Student: What is the target, and where does the binder sit?

Tutor: It is a PaaI family thioesterase from Pseudomonadota. The binder, an antibody Fv, covers strands and neighbouring loops rich in charged side chains. All structures and binding effects here are predicted by computation, not measured.

Student: The target sequence is: MGAVHVRPEDGVVRVRMVPEVRHSNLREHMHGGALLGFMDMALFAAVRGFGVLTAGPASTIDLSAQFISGAELSEPLEARVELLRETGRMLFLRGLIVQSHGNVASFSGTVRKPPAR

The starting antibody is: VH: DVQLQESGPSLVKPSQTLSLTCSVTGDSITSNFWSWIRKFPGNRLEYMGYVFNSRSKYYNPSLKSRISITRDTSKNQYYLDLNSVTTEDTATYYCANDHLSYWGQGTLVTVSA VL: DIVLTQSPATLSVTPGNSVSLSCRASQSVGFFLHWYQQKSHESPRLLIKYASKLESGIPSRFRGRGRGTRFRLSINSVETEDFGMYFCQQDEESPNTFGGGTKLEIK

The two are predicted to dock like this:
């Protein structure tokens, strides 16, 4: 996975990554497995960007994705991640991955917080 | 393709609220950032903020509590409200998409007594 | 806020010659630097995104390069339609900011 940049804003965390050639399929697009990996990483980057998870291991409980269009290798991917709800144990999030040509994918996920001590 | 068009008054009195509408055609405003930018006399550009959805928006700290950006998805429009304007808010106001690749034509708003 | 400083403020050129415009960021913006053209009475037009990627429909005589804090826009063999204002813009860090612009004018 390429270099990842996190830009927190109000109500959304923007997680950006520059694709690398090793992430491509033979059709010059980022393959779906790499996009899923980015979505999972974006969930964790976002929960830290929201300031709701600062220490300890967290786990992804689920991740659901819809692939909308091919991801271009020639420009960054940006995941726009929102925190829908925080409970004592769980963080509920959704995200939209975009490039300048339009929407690449949508996803949702649930992250379990590490136990408090 | 995507077209944006600003509308609203060209003259606003000091201390009042500047209100503008951006009409979007060729794309739905429901899931992307939709931005406002202004250009002051002297060619200085300022990014004002965006609306993402009903729960998420961003405002430039320089505008803080004076700015509100809202949307109406049934009309495919989004709006700028800038409160308590002064003559320093005289500028050409542009609406633009999230990547700033599509811009409206701009509308000059003069703040004058 | 990240300050983008463009130089020169004004650049006079005879059509057919080549020019280079500078944009310097007060801190690293990585590749998140974009270039716009604005002619009189027109809206800004995106030329270059992500430092070096030419926007669709923009002539190949425009070329962007740079990374981090130093960026350049080159125009090879300037044409009469190229005169106007040029702005750089960063979206690495909130708020998005623009440079002060370079005016490209006929010599």
């Amino acid at each position: 996975m390429g270099a990842v940049h996190v830009r927190p804003e109000d109500g959304v965390v923007r997680v950006r990554m520059v694709p690398e050639v090793r992430h491509s399929n033979l059709r010059e697009h980022m393959h779906g497995g790499a996009l899923l990996g980015f979505m999972d990483m974006a969930l964790f980057a976002a929960v830290r960007g929201f300031g709701v998870l600062t220490a300890g291991p967290a786990s992804t409980i689920d991740l659901s994705a819809q692939f909308i269009s091919g991801a271009e290798l020639s420009e960054p991917l940006e995941a726009r991640v929102e925190l829908l709800r925080e409970t004592g144990r769980m963080l509920f999030l959704r995200g939209l991955i975009v490039q300048s040509h339009g929407n690449v994918a949508s996803f949702s996920g649930t992250v379990r917080k590490p136990p408090a001590r | 393709d995507v077209q944006l068009q600003e509308s609203g008054p060209s003259l606003v009195k000091p201390s009042q609220t500047l209100s503008l509408t951006c009409s979007v055609t060729g794309d739905s405003i429901t899931s992307n950032f939709w931005s406002w930018i202004r250009k002051f006399p002297g060619n200085r550009l300022e990014y004002m903020g965006y609306v993402f959805n009903s729960r998420s928006k961003y405002y430039n700290p320089s505008l803080k509590s004076r700015i509100s950006i809202t949307r109406d998805t049934s009309k495919n429009q989004y709006y700028l409200d800038l409160n308590s304007v002064t003559t320093e808010d005289t500028a050409t106001y542009y609406c633009a998409n999230d990547h700033l690749s599509y811009w409206g034509q701009g509308t000059l708003v003069t703040v004058s007594a | 806020d990240i300050v983008l400083t463009q130089s020169p403020a004004t650049l006079s050129v005879t059509p057919g010659n080549s020019v280079s415009l500078s944009c310097r960021a007060s801190q690293s913006v990585g590749f998140f630097l974009h270039w716009y053209q604005q002619k009189s009475h027109e809206s800004p037009r995106l030329l270059i995104k992500y430092a070096s990627k030419l926007e669709s429909g923009i002539p190949s005589r425009f070329r962007g390069r740079g990374r981090g804090t130093r960026f350049r826009l080159s125009i090879n063999s300037v044409e009469t339609e190229d005169f106007g204002m040029y702005f750089c813009q960063q979206d690495e860090e909130s708020p998005n900011t623009f440079g002060g612009g370079t005016k490209l004018e006929i010599k």

Tutor: Numbering runs sequentially along each chain. H: and L: mark the antibody's heavy and light chains; unprefixed residues are the target's.

Student: L:Phe32, in CDR-L1, rests against Arg16 and Pro76. Does L:Phe32→Tyr make the binder stickier?

Tutor: No, it is predicted to be about equally sticky. Tyrosine touches the same pair, so its hydroxyl apparently adds little. The baseline stays.

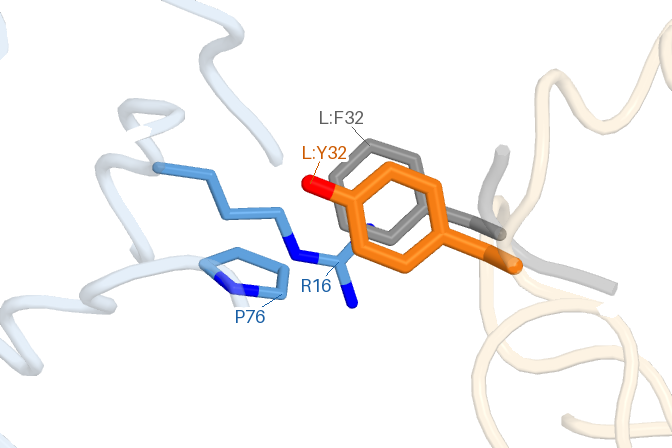
L:Phe32→Tyr beside Arg16 and Pro76, with the old side chain gray, the new one orange and target residues blue. The close-ups each come from a single predicted structure, whose polar contacts are dashed; some don't hold up in repeat predictions, and the text doesn't count them.

Student: In CDR-H2, H:Arg55 hydrogen-bonds to the Leu83 backbone, and H:Ser56 to Glu82 and the Gly11 backbone. Do H:Arg55→Lys and H:Ser56→Arg together sacrifice binding strength?

Tutor: Yes, the predicted loss is large, and no reliable bound arrangement emerges. Arginine may be too bulky for serine's place, but neither substitution is isolated. Both are discarded.

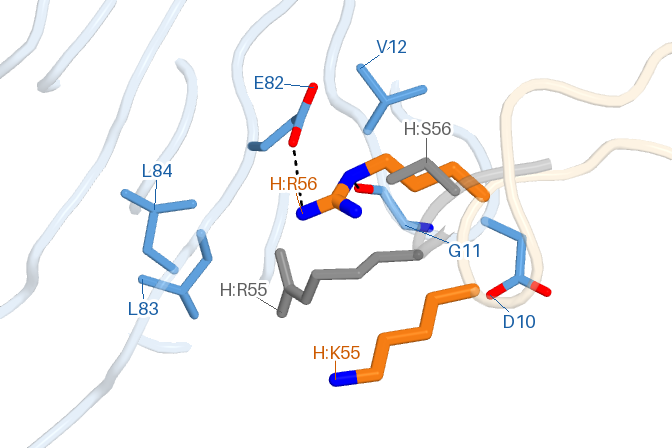
H:Arg55→Lys and H:Ser56→Arg near Gly11, Glu82 and Leu83.

Student: Next door, H:Lys57 only grazes Asp10. What is expected of H:Lys57→Ser?

Tutor: Probably improved binding, making this candidate the baseline. Serine also just grazes Asp10, so the contacts don't explain the gain.

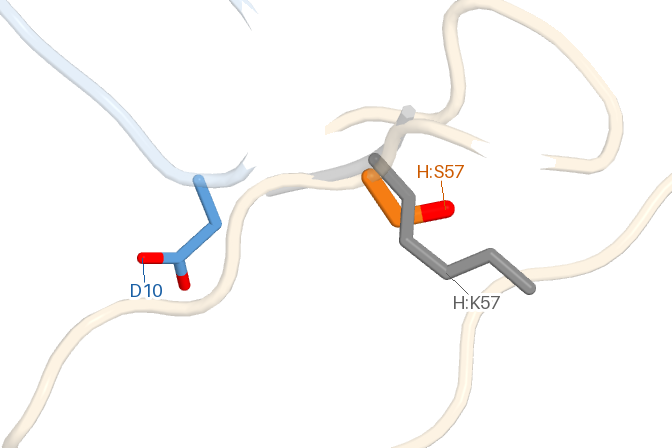
H:Lys57→Ser near Asp10.

Student: H:Tyr58 lies against Glu9. Is H:Tyr58→Asn an improvement or a regression?

Tutor: Neither; it is predicted to perform on par. Asparagine still touches Glu9, suggesting the ring is dispensable, though H:Ser56 loses its bond to Gly11. The baseline keeps tyrosine.

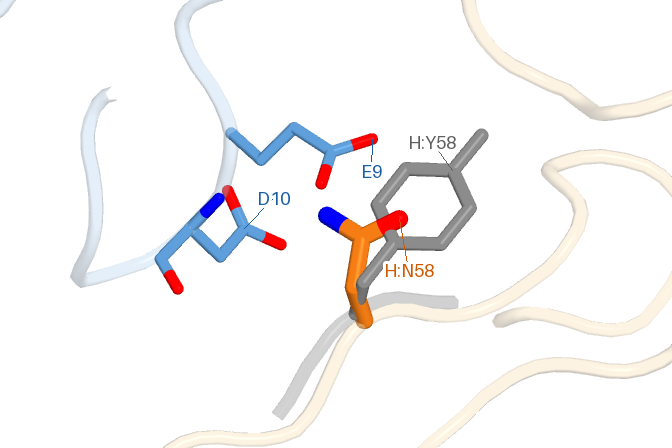
H:Tyr58→Asn beside Glu9 and Asp10.

Student: L:Tyr50, in CDR-L2, leans on Glu75 and Pro76. Would L:Tyr50→Phe give a stronger or weaker binder?

Tutor: Neither; modelled binding is comparable, and the baseline stands. Phenylalanine keeps both contacts, so the ring likely matters more than the hydroxyl.

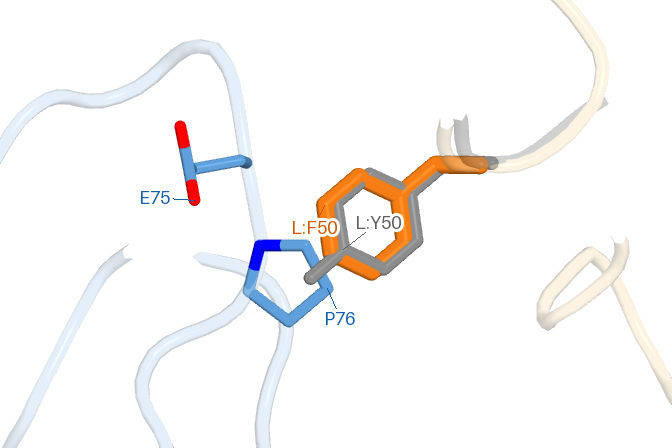
L:Tyr50→Phe against Glu75 and Pro76.

Student: H:Asp98, in CDR-H3, forms a salt bridge with Arg80. Does H:Asp98→Glu make the binder stickier?

Tutor: No, far less sticky in the prediction, so aspartate stays. The bridge survives, but the longer side chain brings its negative charge close to Glu78, which probably repels it. H:Phe52 also loses contact with Arg80.

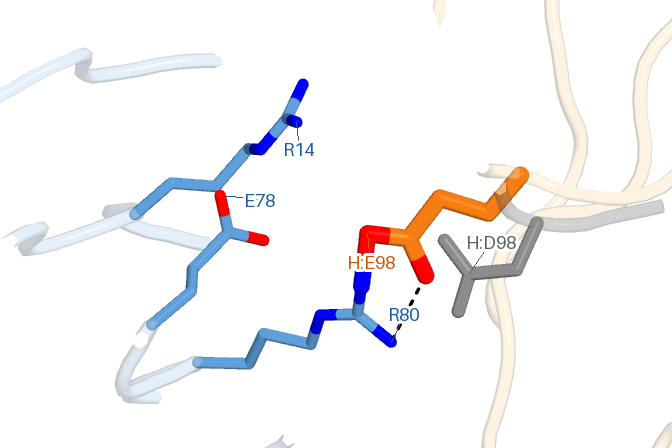
H:Asp98→Glu among Arg14, Glu78 and Arg80.

Student: L:Glu92, in CDR-L3, touches and hydrogen-bonds to His5, while its backbone bonds to Arg16. Does L:Glu92→Gln sacrifice strength?

Tutor: No, predicted strength is preserved. Glutamine makes all the same contacts, so the charge seems unnecessary. The baseline is unchanged.

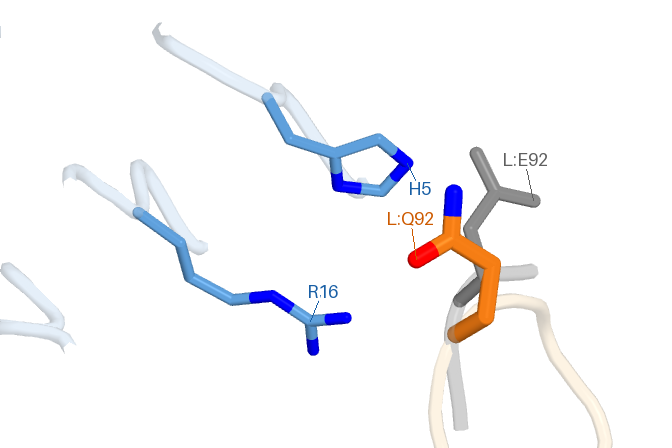
L:Glu92→Gln with His5 and Arg16.

Student: H:His99 touches Ser100, and L:Phe32 meets Arg16 and Pro76. What is expected of H:His99→Tyr with L:Phe32→Trp?

Tutor: Probably improved binding, and both enter the baseline. Tyrosine spans Val98, Gln99 and Ser100, while tryptophan adds His5 to the earlier pair. The larger rings plausibly cover more surface, though their shares cannot be separated.

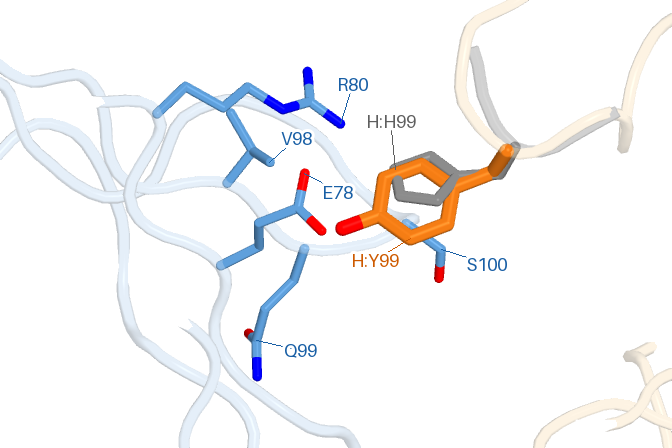
H:His99→Tyr beside Val98, Gln99 and Ser100.

Student: H:Tyr58 still lies against Glu9. On this baseline, is H:Tyr58→Asn an improvement or a regression?

Tutor: Neither; it is computed to be on par and is not adopted. Asparagine now hydrogen-bonds to the Asp10 backbone, while H:Ser56 loses its bond to Gly11, perhaps an even trade.

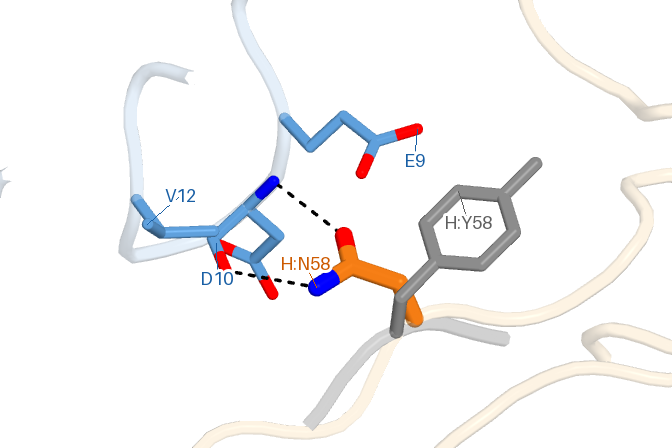
H:Tyr58→Asn near Glu9, Asp10 and Val12.

Student: Suppose H:Tyr58→Asn, by Glu9, comes with L:Glu92→Phe, where glutamate bonds to His5 through both side chain and backbone. Stronger or weaker?

Tutor: Predicted binding is comparable, so the baseline holds. Asparagine touches Glu9 and bonds to Asp10. Phenylalanine gives up the side-chain bond but keeps the backbone one and lies against His5, which may be enough.

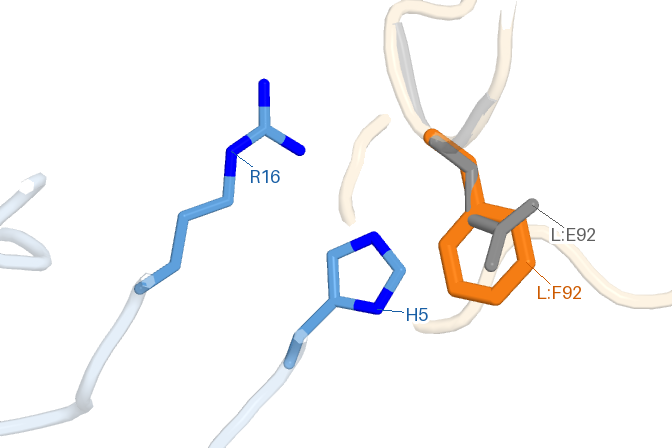
L:Glu92→Phe beside His5 and Arg16.

Student: H:Ser31 hydrogen-bonds to Asn103, H:Arg55 now has no stable partner, and L:Glu92 bonds to His5. Do H:Ser31→Thr, H:Arg55→Pro and L:Glu92→Phe make the binder stickier?

Tutor: No, about equally sticky as modelled, and none is kept. Threonine only brushes Leu96 and Asn103, proline finds no lasting contact, and phenylalanine again meets His5. None of the three original side chains looks essential.

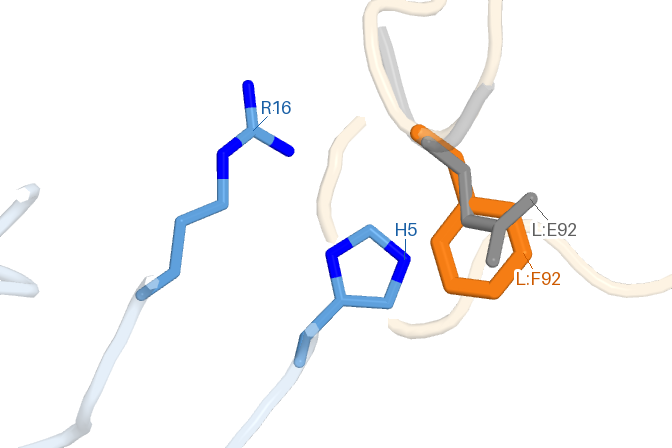
L:Glu92→Phe near His5 and Arg16.

Student: H:Phe33, in CDR-H1, lies against Arg14 and Arg80; H:Phe52 against Val12, Arg80 and Glu82. L:Lys53 bonds to Ser74 and touches Glu75. Do H:Phe33→Arg, H:Phe52→His and L:Lys53→Val sacrifice strength?

Tutor: Yes, predicted strength falls sharply, with no dependable placement on the target, so the baseline remains. An arginine facing two arginines could be repelled, histidine offers less hydrophobic surface, and valine cannot donate lysine's hydrogen bond. Any of these might contribute.

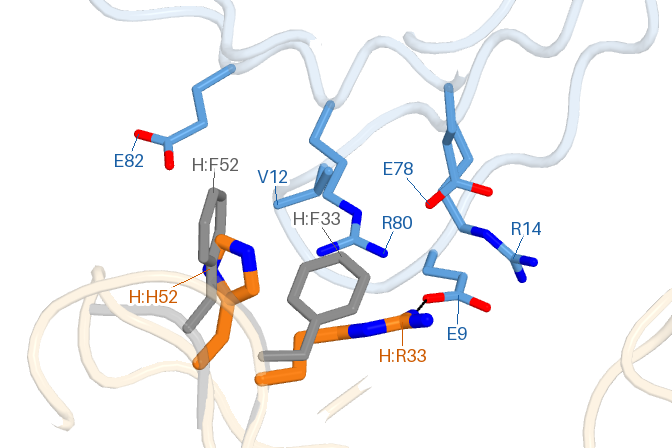
H:Phe33→Arg and H:Phe52→His near Val12, Arg14, Arg80 and Glu82.

Student: H:Asn32 hydrogen-bonds to Arg80 and Asn103, H:Asn53 bonds to Glu82, and H:Tyr58 touches Glu9. What is expected of H:Asn32→Asp, H:Asn53→Ala and H:Tyr58→Asn?

Tutor: Probably diminished binding, so they are dropped. Aspartate bridges to Arg80 but loses Asn103, alanine loses Glu82, and H:Asp98 ends up near Glu78 as well as bridging to Arg14. H:Asn58 still touches Glu9 and was neutral alone, so suspicion falls on the other two.

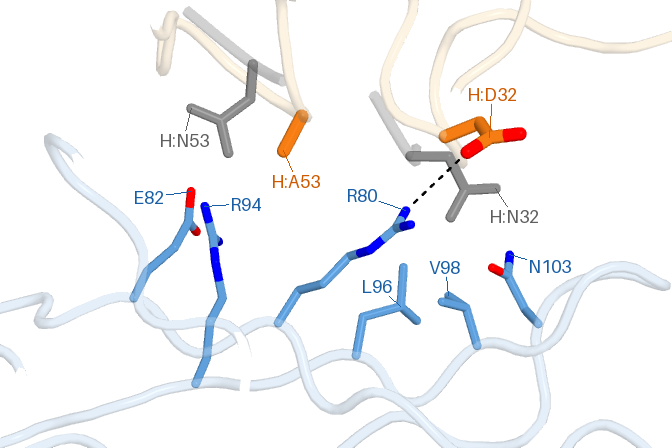
H:Asn32→Asp and H:Asn53→Ala near Arg80, Glu82 and Asn103.

Student: H:Phe33 covers Arg14 and Arg80, while L:Glu93 hardly reaches Arg7. Is H:Phe33→Ile with L:Glu93→Pro an improvement or a regression?

Tutor: A predicted regression, and it is set aside. Isoleucine touches both arginines, proline has no stable contact, and H:Tyr99 loses Val98. An aromatic face may suit the arginines' flat, charged groups better, or proline may distort CDR-L3.

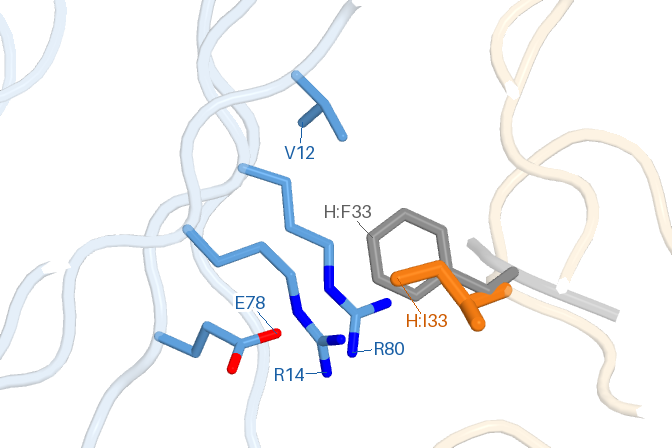
H:Phe33→Ile among Val12, Arg14, Glu78 and Arg80.

Student: H:Asn53 bonds to Glu82, H:Tyr58 touches Glu9, and H:Asp98 pairs with Arg80. With H:Asn53→Asp, H:Tyr58→Phe and H:Asp98→Thr, is the binder stronger or weaker?

Tutor: Much weaker in the prediction, so the baseline stays. H:Asp53 bridges to Arg94 but sits near the like-charged Glu82, and threonine offers Arg80 only a hydrogen bond. H:Phe58 keeps Glu9, while H:Phe33 and H:Phe52 both lose contacts. Poorer charge matching is a plausible cause.

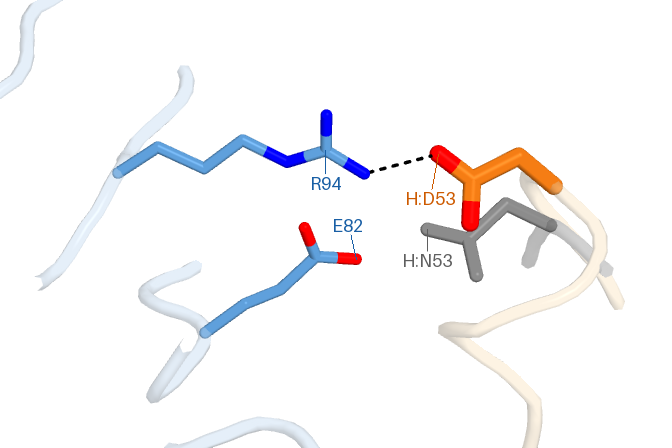
H:Asn53→Asp near Glu82 and Arg94.

Student: H:Ser57 grazes Asp10, and L:Tyr50 leans on Glu75 and Pro76. Do H:Ser57→Lys and L:Tyr50→Phe make the binder stickier?

Tutor: No, they are predicted to make it less sticky, and neither is kept. Lysine gains a backbone-to-backbone bond with Asp10, and phenylalanine keeps both partners. The earlier single substitutions point toward lysine as the cost, though its contacts don't show why.

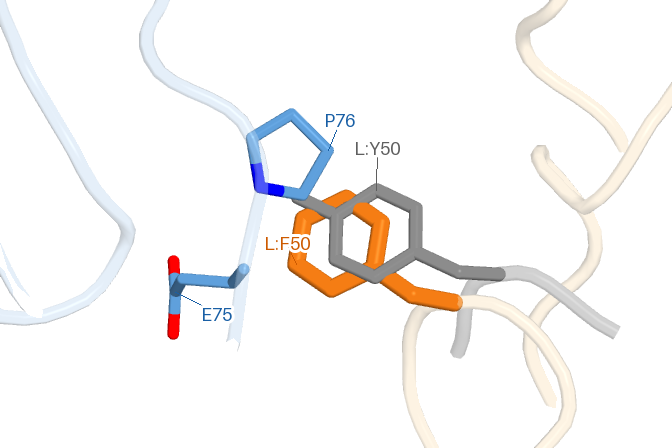
L:Tyr50→Phe beside Glu75 and Pro76.

Student: L:Phe31 touches Val18 and Pro76, L:Tyr50 touches Glu75 and Pro76, and L:Glu92 bonds to His5. Do L:Phe31→Met, L:Tyr50→Phe and L:Glu92→Phe sacrifice strength?

Tutor: No, predicted strength improves, and all three join the baseline. L:Met31 and L:Phe50 keep their predecessors' partners, while L:Phe92 lies against His5 and bonds to Arg16 through its backbone. Flexible methionine may fit the nonpolar Val18 and Pro76 better, but it never appears alone, so the gain belongs to the combination.

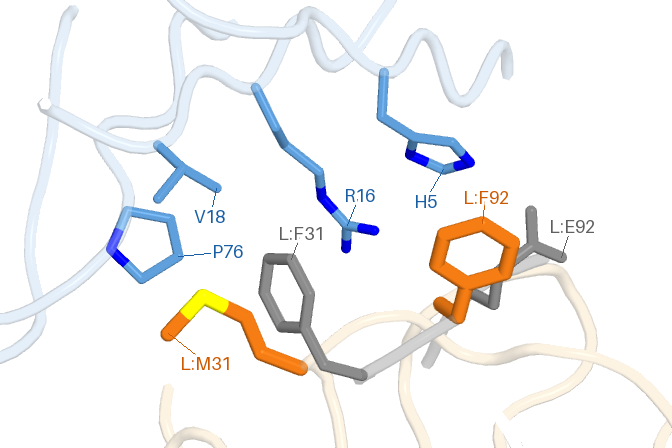
L:Glu92→Phe and L:Phe31→Met with His5, Arg16, Val18 and Pro76.

Student: Which design is best overall?

Tutor: That last candidate, carrying H:Lys57→Ser, H:His99→Tyr, L:Phe31→Met, L:Phe32→Trp, L:Tyr50→Phe and L:Glu92→Phe. Its interface is confidently modelled, and it is predicted to bind far better than the start.

Its sequence is: VH: DVQLQESGPSLVKPSQTLSLTCSVTGDSITSNFWSWIRKFPGNRLEYMGYVFNSRSSYYNPSLKSRISITRDTSKNQYYLDLNSVTTEDTATYYCANDYLSYWGQGTLVTVSA VL: DIVLTQSPATLSVTPGNSVSLSCRASQSVGMWLHWYQQKSHESPRLLIKFASKLESGIPSRFRGRGRGTRFRLSINSVETEDFGMYFCQQDFESPNTFGGGTKLEIK

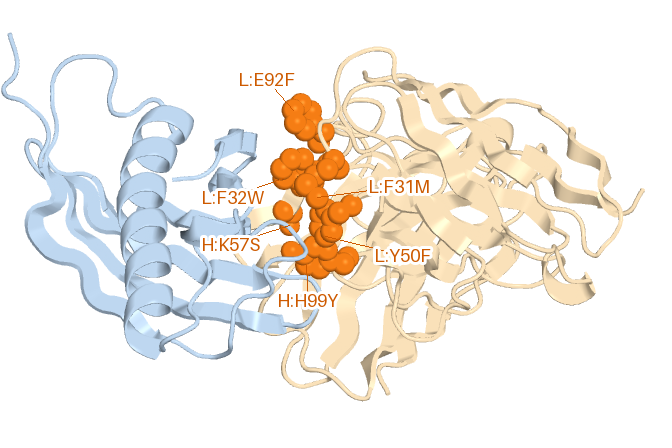
The final complex, with the target pale blue, the binder pale orange and side chains that differ from the start as orange spheres.

Student: So what does this target want from a binder?

Tutor: The predictions favor a short acid, H:Asp98, against Arg80, a neutral hydrogen-bond donor, H:Asn53, against Glu82, and aromatic rings at H:Phe33 and H:Phe52 over Val12, Arg14 and Arg80. They also favor H:Tyr99 across Val98 to Ser100, and L:Met31, L:Trp32 and L:Phe50 around Pro76, although most of this evidence comes from combined substitutions.

Polar contacts complete the modelled interface: H:Tyr50 and L:Ser94 with Glu9, CDR-L3 with Arg7 and Arg16, and L:Lys53 with Ser74 and Glu75. Serine is preferred to lysine at H:57, while H:58 and L:92 accept quite different side chains.

The predictions discourage negative charge close to Glu78 and, less certainly, an acid beside Glu82, arginine facing Arg14 and Arg80, or bulk at H:56. A salt bridge seems to help little if it also puts a charge beside a like one.